# Designing an antibody against an XRE-family HTH domain

Our target was the XRE-family HTH domain of a DNA-binding transcriptional regulator: MNNFYDNVGARIRDLRETNRYTREQLSELAEISPKFLYEIETGKKGFSADTLYRIAKSLAVSSEYILSGNNQYIYDGKVINTLNLFNNSQVVKIEELLKLIYEIII

We began with this antibody Fv, its heavy (HC) and light (LC) chains each numbered sequentially: VH: EVQLVESGGGLVQPGGSLRLSCAASGFTFSDHNMHWVRQAPGKGLEWVGWIKPGSGDTNYADSVKGRFTISADTSKNTAYLQMNSLRAEDTAVYYCARRPPFSPYAILRRPYLDYWGQGTLVTVSS VL: DIQMTQSPSSLSASVGDRVTITCRASQDVRVYLAWYQQKPGKAPKLLIYSASSLQSGVPSRFSGSGSGTDFTLTISSLQPEDFATYYCQQGFSSPWTFGQGTKVEIK

Co-folded model of the target and the binder:
Amino acid sequence: MNNFYDNVGARIRDLRETNRYTREQLSELAEISPKFLYEIETGKKGFSADTLYRIAKSLAVSSEYILSGNNQYIYDGKVINTLNLFNNSQVVKIEELLKLIYEIII
Amino acid sequence: EVQLVESGGGLVQPGGSLRLSCAASGFTFSDHNMHWVRQAPGKGLEWVGWIKPGSGDTNYADSVKGRFTISADTSKNTAYLQMNSLRAEDTAVYYCARRPPFSPYAILRRPYLDYWGQGTLVTVSS
Amino acid sequence: DIQMTQSPSSLSASVGDRVTITCRASQDVRVYLAWYQQKPGKAPKLLIYSASSLQSGVPSRFSGSGSGTDFTLTISSLQPEDFATYYCQQGFSSPWTFGQGTKVEIK
Repeated sequence: MNNFYDNVGARIRDLRETNRYTREQLSELAEISPKFLYEIETGKKGFSADTLYRIAKSLAVSSEYILSGNNQYIYDGKVINTLNLFNNSQVVKIEELLKLIYEIII
Repeated sequence: EVQLVESGGGLVQPGGSLRLSCAASGFTFSDHNMHWVRQAPGKGLEWVGWIKPGSGDTNYADSVKGRFTISADTSKNTAYLQMNSLRAEDTAVYYCARRPPFSPYAILRRPYLDYWGQGTLVTVSS
Repeated sequence: DIQMTQSPSSLSASVGDRVTITCRASQDVRVYLAWYQQKPGKAPKLLIYSASSLQSGVPSRFSGSGSGTDFTLTISSLQPEDFATYYCQQGFSSPWTFGQGTKVEIK
């Protein structure tokens, strides 16, 4: 059994139901057939990057969340903009600092 | 200039088969879902189904599911409607029409038909 | 399926009149409502999309309003070329469905 597609499909179904969309509604938003959406949600078929993009846009979530279940939170644009002020080597050091802060705080 | 030209209509007996064609030009065919909509004489519009060219994804109205097959040939910029097991109630003018492409920048989806062909008449009678 | 009911089924009006056609959806379709004009012997032509957006090339006397379940097409000053049948169509949920049509006759 392919746990990846089972997990991805279940996450899509959960997001759809949380948004209160029927399959007929989400499939229209993503411009795919209801049959194909059912196959995706039940883990029976994989799908292209184009299909992933359409589903993610329609559900207003990142593709990363759909694929991995991680990074559901996209930080406020202000936080991201601040991080983007740093170059790659500085970002590595910032990450290390943030991890240390997290470990120290009780 | 966008053009959609249907062909293949005619008279057919109940239980018969017919294939309609929709030749497209003036736009990138594979970017658009292609729809079939029919109109019985003196009646309103009824959605029949669509195809996403390239992928071959299709959807059908319940009234035609199992009897009609929509296909596309992207090398010919043409969509097809294969109609089998035809009934008298399938008598109609059949239009092909296109849906605007998926827009990555728009908040709203575009579930409507911006260009239509002139239609082709299918008559199913003894 | 979402049923679309138009009112009235037909009407007669004079040139210059304000004409209003309504469309009611059996379920919420948000703003995913289009209006089409069909003249006798011709294919339908898109007039309004997303409930209120005017398609390119459509005269400004046509306008649409509404959201959810109740929608209106208005022709502010009816012209002789506006003799046609008008259809609404929802695209929020599969299958797409059309109203039964409203025939507008001049005179």

Every structure and outcome here was computed, and none was confirmed by experiment.

## Step 1: HC T58L and R109W

By the model's reckoning, the HC T58L and R109W variant was a far weaker binder than our starting template. HC R109 had rested against target L29, while HC T58 only grazed target S33. The variant could not be placed reliably, so we had no new contacts to explain the loss.

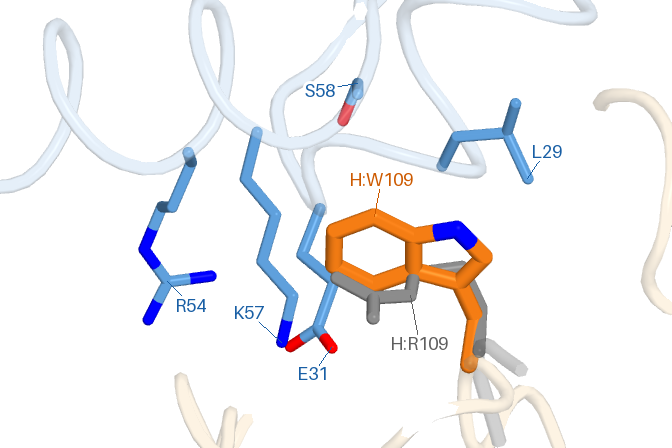
HC R109W near target L29, K57 and S58, with the old side chain gray, the new one orange and target residues blue. Only one of the repeated predictions is pictured each time, with dashes for its possible hydrogen bonds; the text goes by what most predictions agree on, which may be fewer bonds.

## Step 2: HC N59Y and R109K

With HC N59Y and R109K, affinity was estimated to be lower than the template's. The tyrosine kept contact with target P34 and added S33; the lysine kept target L29 and added S58. Notice that extra contacts were no guarantee of improvement, and left this decline unexplained.

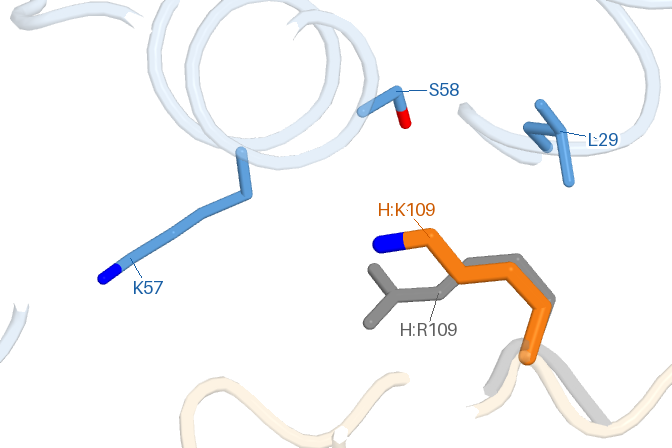
HC R109K near target L29 and S58, with the old binder laid onto the new pose.

## Step 3: HC K52E and D57L

In silico, HC K52E and D57L lowered affinity sharply, leaving no dependable pose. HC K52 had hydrogen-bonded to target E31's backbone, and HC D57 to both the backbone and side chain of target S33. Neither replacement could make the same bonds, a plausible reason for the loss.

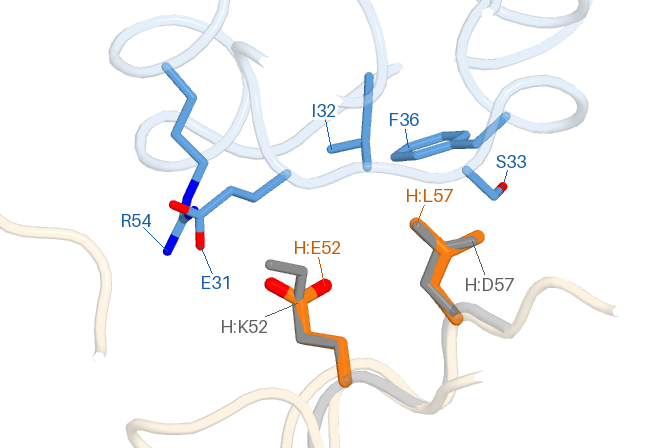
HC K52E and D57L near target E31, S33 and R54, with the variant laid onto the earlier pose.

## Step 4: HC N33Y and LC Y32L

Upon HC N33Y and LC Y32L, the complex was predicted to form much less readily. HC N33 had just brushed target E31, and LC Y32 had leaned on target L29. Perhaps the new ring was too bulky, but the modelled arrangement was too uncertain to tell.

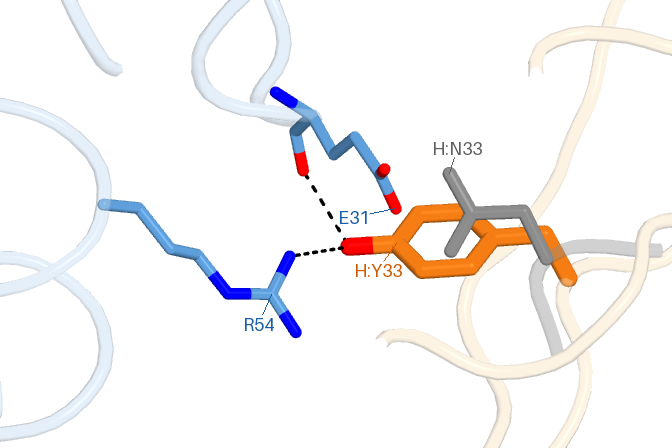
HC N33Y beside target E31 and R54.

## Step 5: HC K52R and LC Y32W

HC K52R with LC Y32W yielded a binder expected to grip more firmly, and it became the template. The arginine traded lysine's bond to target E31's backbone for a salt bridge with target D50 and a hydrogen bond to T51, despite the target's positive R54 nearby. The tryptophan lost steady contact with target L29. Arginine's longer reach may have helped, though the changes were never separated.

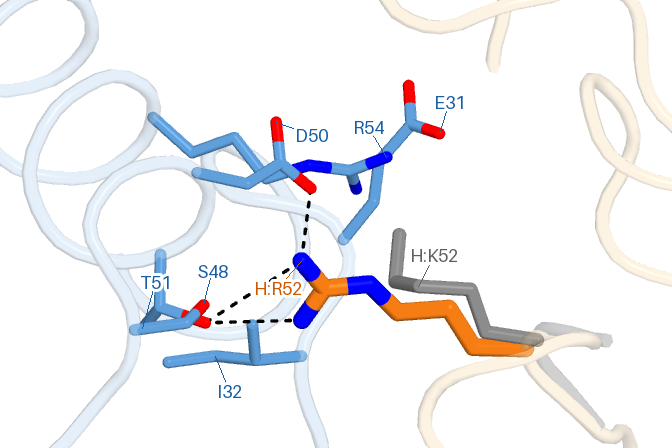
HC K52R near target D50, T51 and R54, with the old binder laid onto the new pose.

## Step 6: HC F102M and R109P, LC W96K

Introduced together, HC F102M, HC R109P and LC W96K were a predicted improvement, and all were carried forward. The methionine kept target Y53 and R54, exchanging A30 and E31 for K57. The proline lay against target L29 and also reached S58. The lysine replaced a hydrogen bond to target E28 with a salt bridge, while HC R99 gave up its own bridge there to bond with the backbone of target E28 and L29. Better charge pairing or better packing could have been responsible.

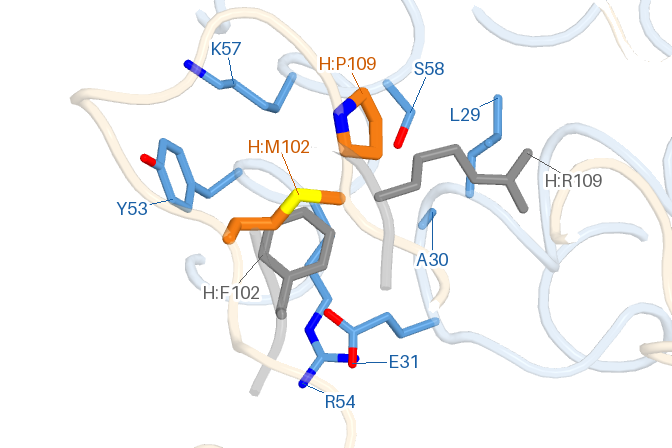
HC F102M and R109P among target L29, Y53, R54, K57 and S58.

## Step 7: HC R52F and D57Y, LC S93D

The variant with HC R52F, HC D57Y and LC S93D was, by the model's reckoning, far weaker than the template. The rings still touched the target, but the salt bridge to its D50 and the hydrogen bonds to its T51 and S33 vanished. LC D93 also brought negative charge near target E24. Any of these could have hurt.

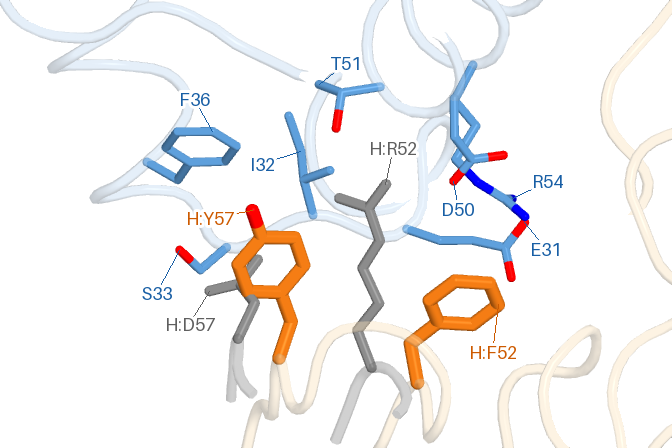
HC R52F and D57Y near target S33, F36, D50 and R54.

## Step 8: HC D57V and N59V

For HC D57V and N59V, estimated affinity fell far below the template's. HC V57 made no lasting contact, while HC V59 settled against target S33, its predecessor having only skimmed target P34. Nonpolar contact apparently could not replace the aspartate's hydrogen bonds.

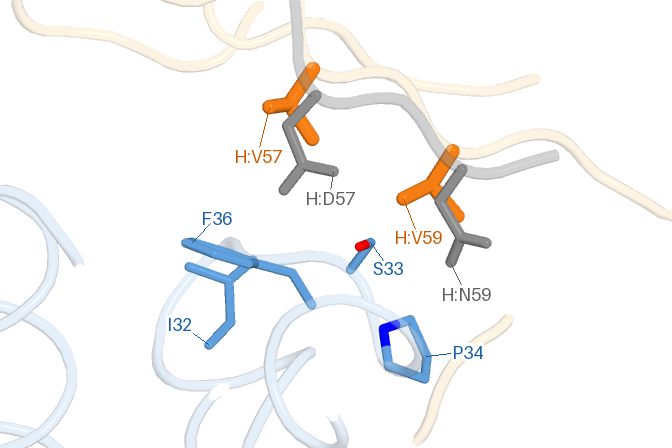
HC D57V and N59V beside target S33, P34 and F36.

## Step 9: HC D57E and R99F

In silico, HC D57E and R99F lowered affinity. The glutamate preserved the hydrogen bonds to target S33. The phenylalanine still touched target E31, but lost arginine's salt bridge there and its bonds to the target backbone. Keeping the serine bonded may have made this setback milder than the previous one.

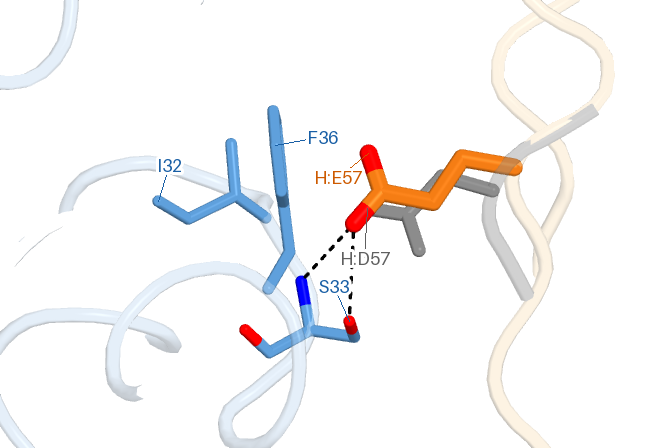
HC D57E beside target I32, S33 and F36.

## Step 10: HC N33R and R99I

Upon HC N33R and R99I, the modelled complex formed much less readily. HC R33 kept a bond to target E31's backbone, but put positive charge beside target R54, where the asparagine had offered a hydrogen bond. The isoleucine scarcely reached target E31. An arginine in the new position seemed no substitute for HC R99.

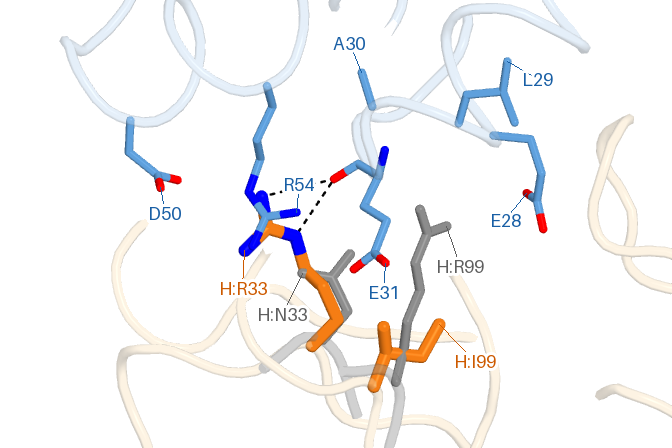
HC N33R and R99I near target E28, L29, E31 and R54.

## Step 11: HC P101R and A106Y

HC P101R and A106Y yielded a binder predicted to hold the target more firmly, and this became our template. The arginine just brushed target E31, where the proline had made no steady contact. The tyrosine retained alanine's backbone hydrogen bond to target K57. Charge attraction may have contributed, but the contacts explained little.

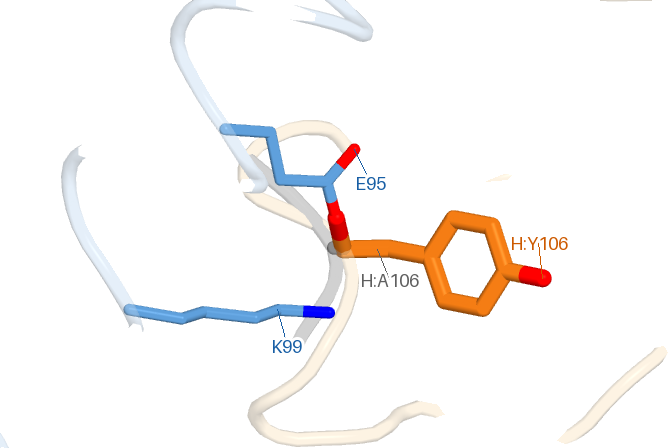
HC A106Y with target E95 and K99, the old binder laid onto the new pose.

## Step 12: HC N33Y and Y106N

Introduced into this template, HC N33Y and Y106N were a large setback for predicted binding. HC Y33 pressed against target E31, previously only grazed, and HC N106 lost the backbone bond to target K57. The binder shifted, and HC W50 came away from target E31, I32 and S33. As in step 4, crowding was a possible cause.

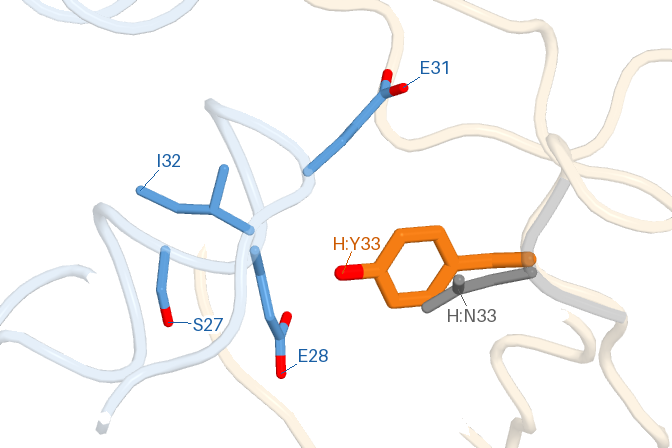
HC N33Y near target E28, E31 and I32, with the old binder laid onto the new pose.

## Step 13: HC R99E and LC S53N

By the model's reckoning, HC R99E with LC S53N made a far weaker binder, with no trustworthy placement. LC S53 had lacked a steady partner, whereas HC R99 had paired with target E31. Reversing that charge probably turned attraction into repulsion.

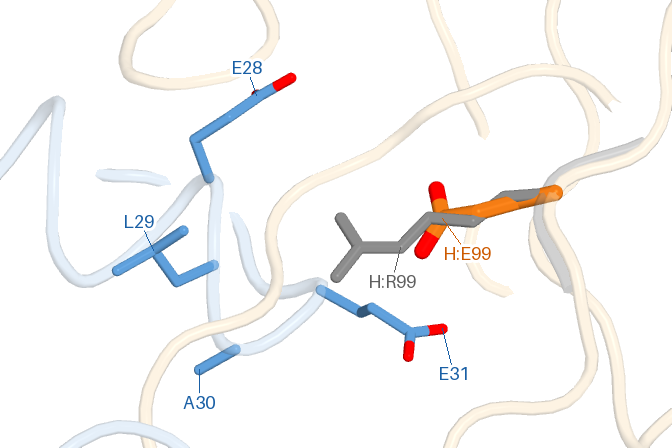
HC R99E near target E28 and E31, with the variant laid onto the earlier pose.

## Step 14: HC R52Y and LC S50A

With HC R52Y and LC S50A, affinity was estimated to be below the template's. HC R52 had formed salt bridges with target E31 and D50; tyrosine offered a hydrogen bond to the latter and stayed against target R54. LC position 50 had no stable contact before or after, so lost charge pairing seemed the likelier explanation.

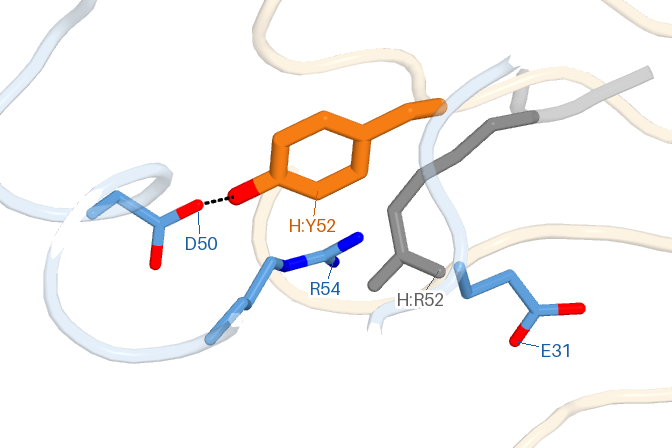
HC R52Y among target E31, D50 and R54.

## Step 15: HC R99T and Y106P

In silico, HC R99T and Y106P greatly reduced affinity. The threonine hydrogen-bonded to target E31, but lacked arginine's salt bridge and bonds to the target backbone. The proline, which has no backbone NH, lost the bond to target K57, as did HC S103. Both changes may have loosened this loop's hold.

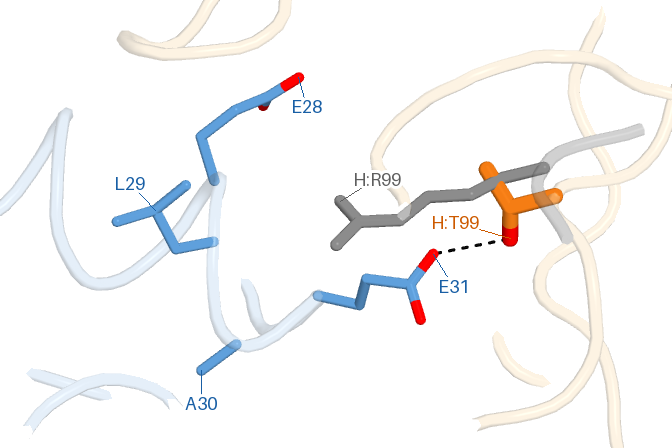
HC R99T beside target E28, L29 and E31.

## What the predictions favored

The best design came from step 11 and was predicted to bind far better than the start. It carried HC K52R, P101R, F102M, A106Y and R109P, with LC Y32W and W96K.

Its sequence was: VH: EVQLVESGGGLVQPGGSLRLSCAASGFTFSDHNMHWVRQAPGKGLEWVGWIRPGSGDTNYADSVKGRFTISADTSKNTAYLQMNSLRAEDTAVYYCARRPRMSPYYILPRPYLDYWGQGTLVTVSS VL: DIQMTQSPSSLSASVGDRVTITCRASQDVRVWLAWYQQKPGKAPKLLIYSASSLQSGVPSRFSGSGSGTDFTLTISSLQPEDFATYYCQQGFSSPKTFGQGTKVEIK

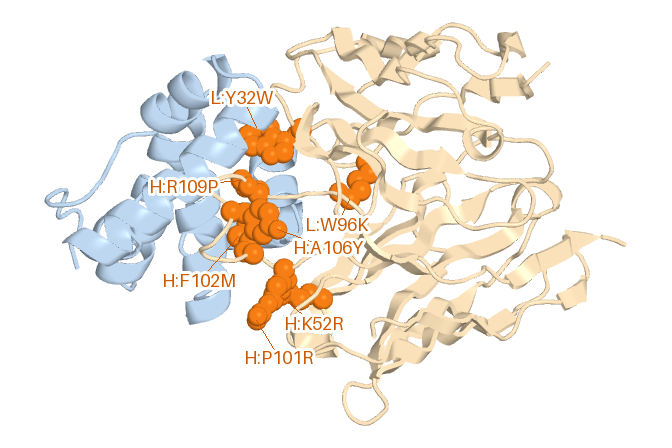
The whole final complex, with the target pale blue, the binder pale orange and side chains that differ from the start as orange spheres.

So what did this target want? Since changes always came in groups, each preference remained an inference. The predictions favored long, positive side chains facing its acids: HC R52 at target E31 and D50, HC R99 at target E31 and the neighbouring backbone, and LC K96 at target E28. They also favored a carboxylate at HC position 57, hydrogen-bonded to target S33.

Around these, the favored design used aromatic and nonpolar packing: HC W50 along target E31 to S33, HC M102 against target A30, R54 and K57, and HC P109, LC W32 and LC F92 around target L29. The backbones of HC S103 and Y106 held target K57.

The predictions went against variants that removed the charge at HC 52, 57 or 99, put a bulky residue at HC 33, or gave up the backbone bond at HC 106.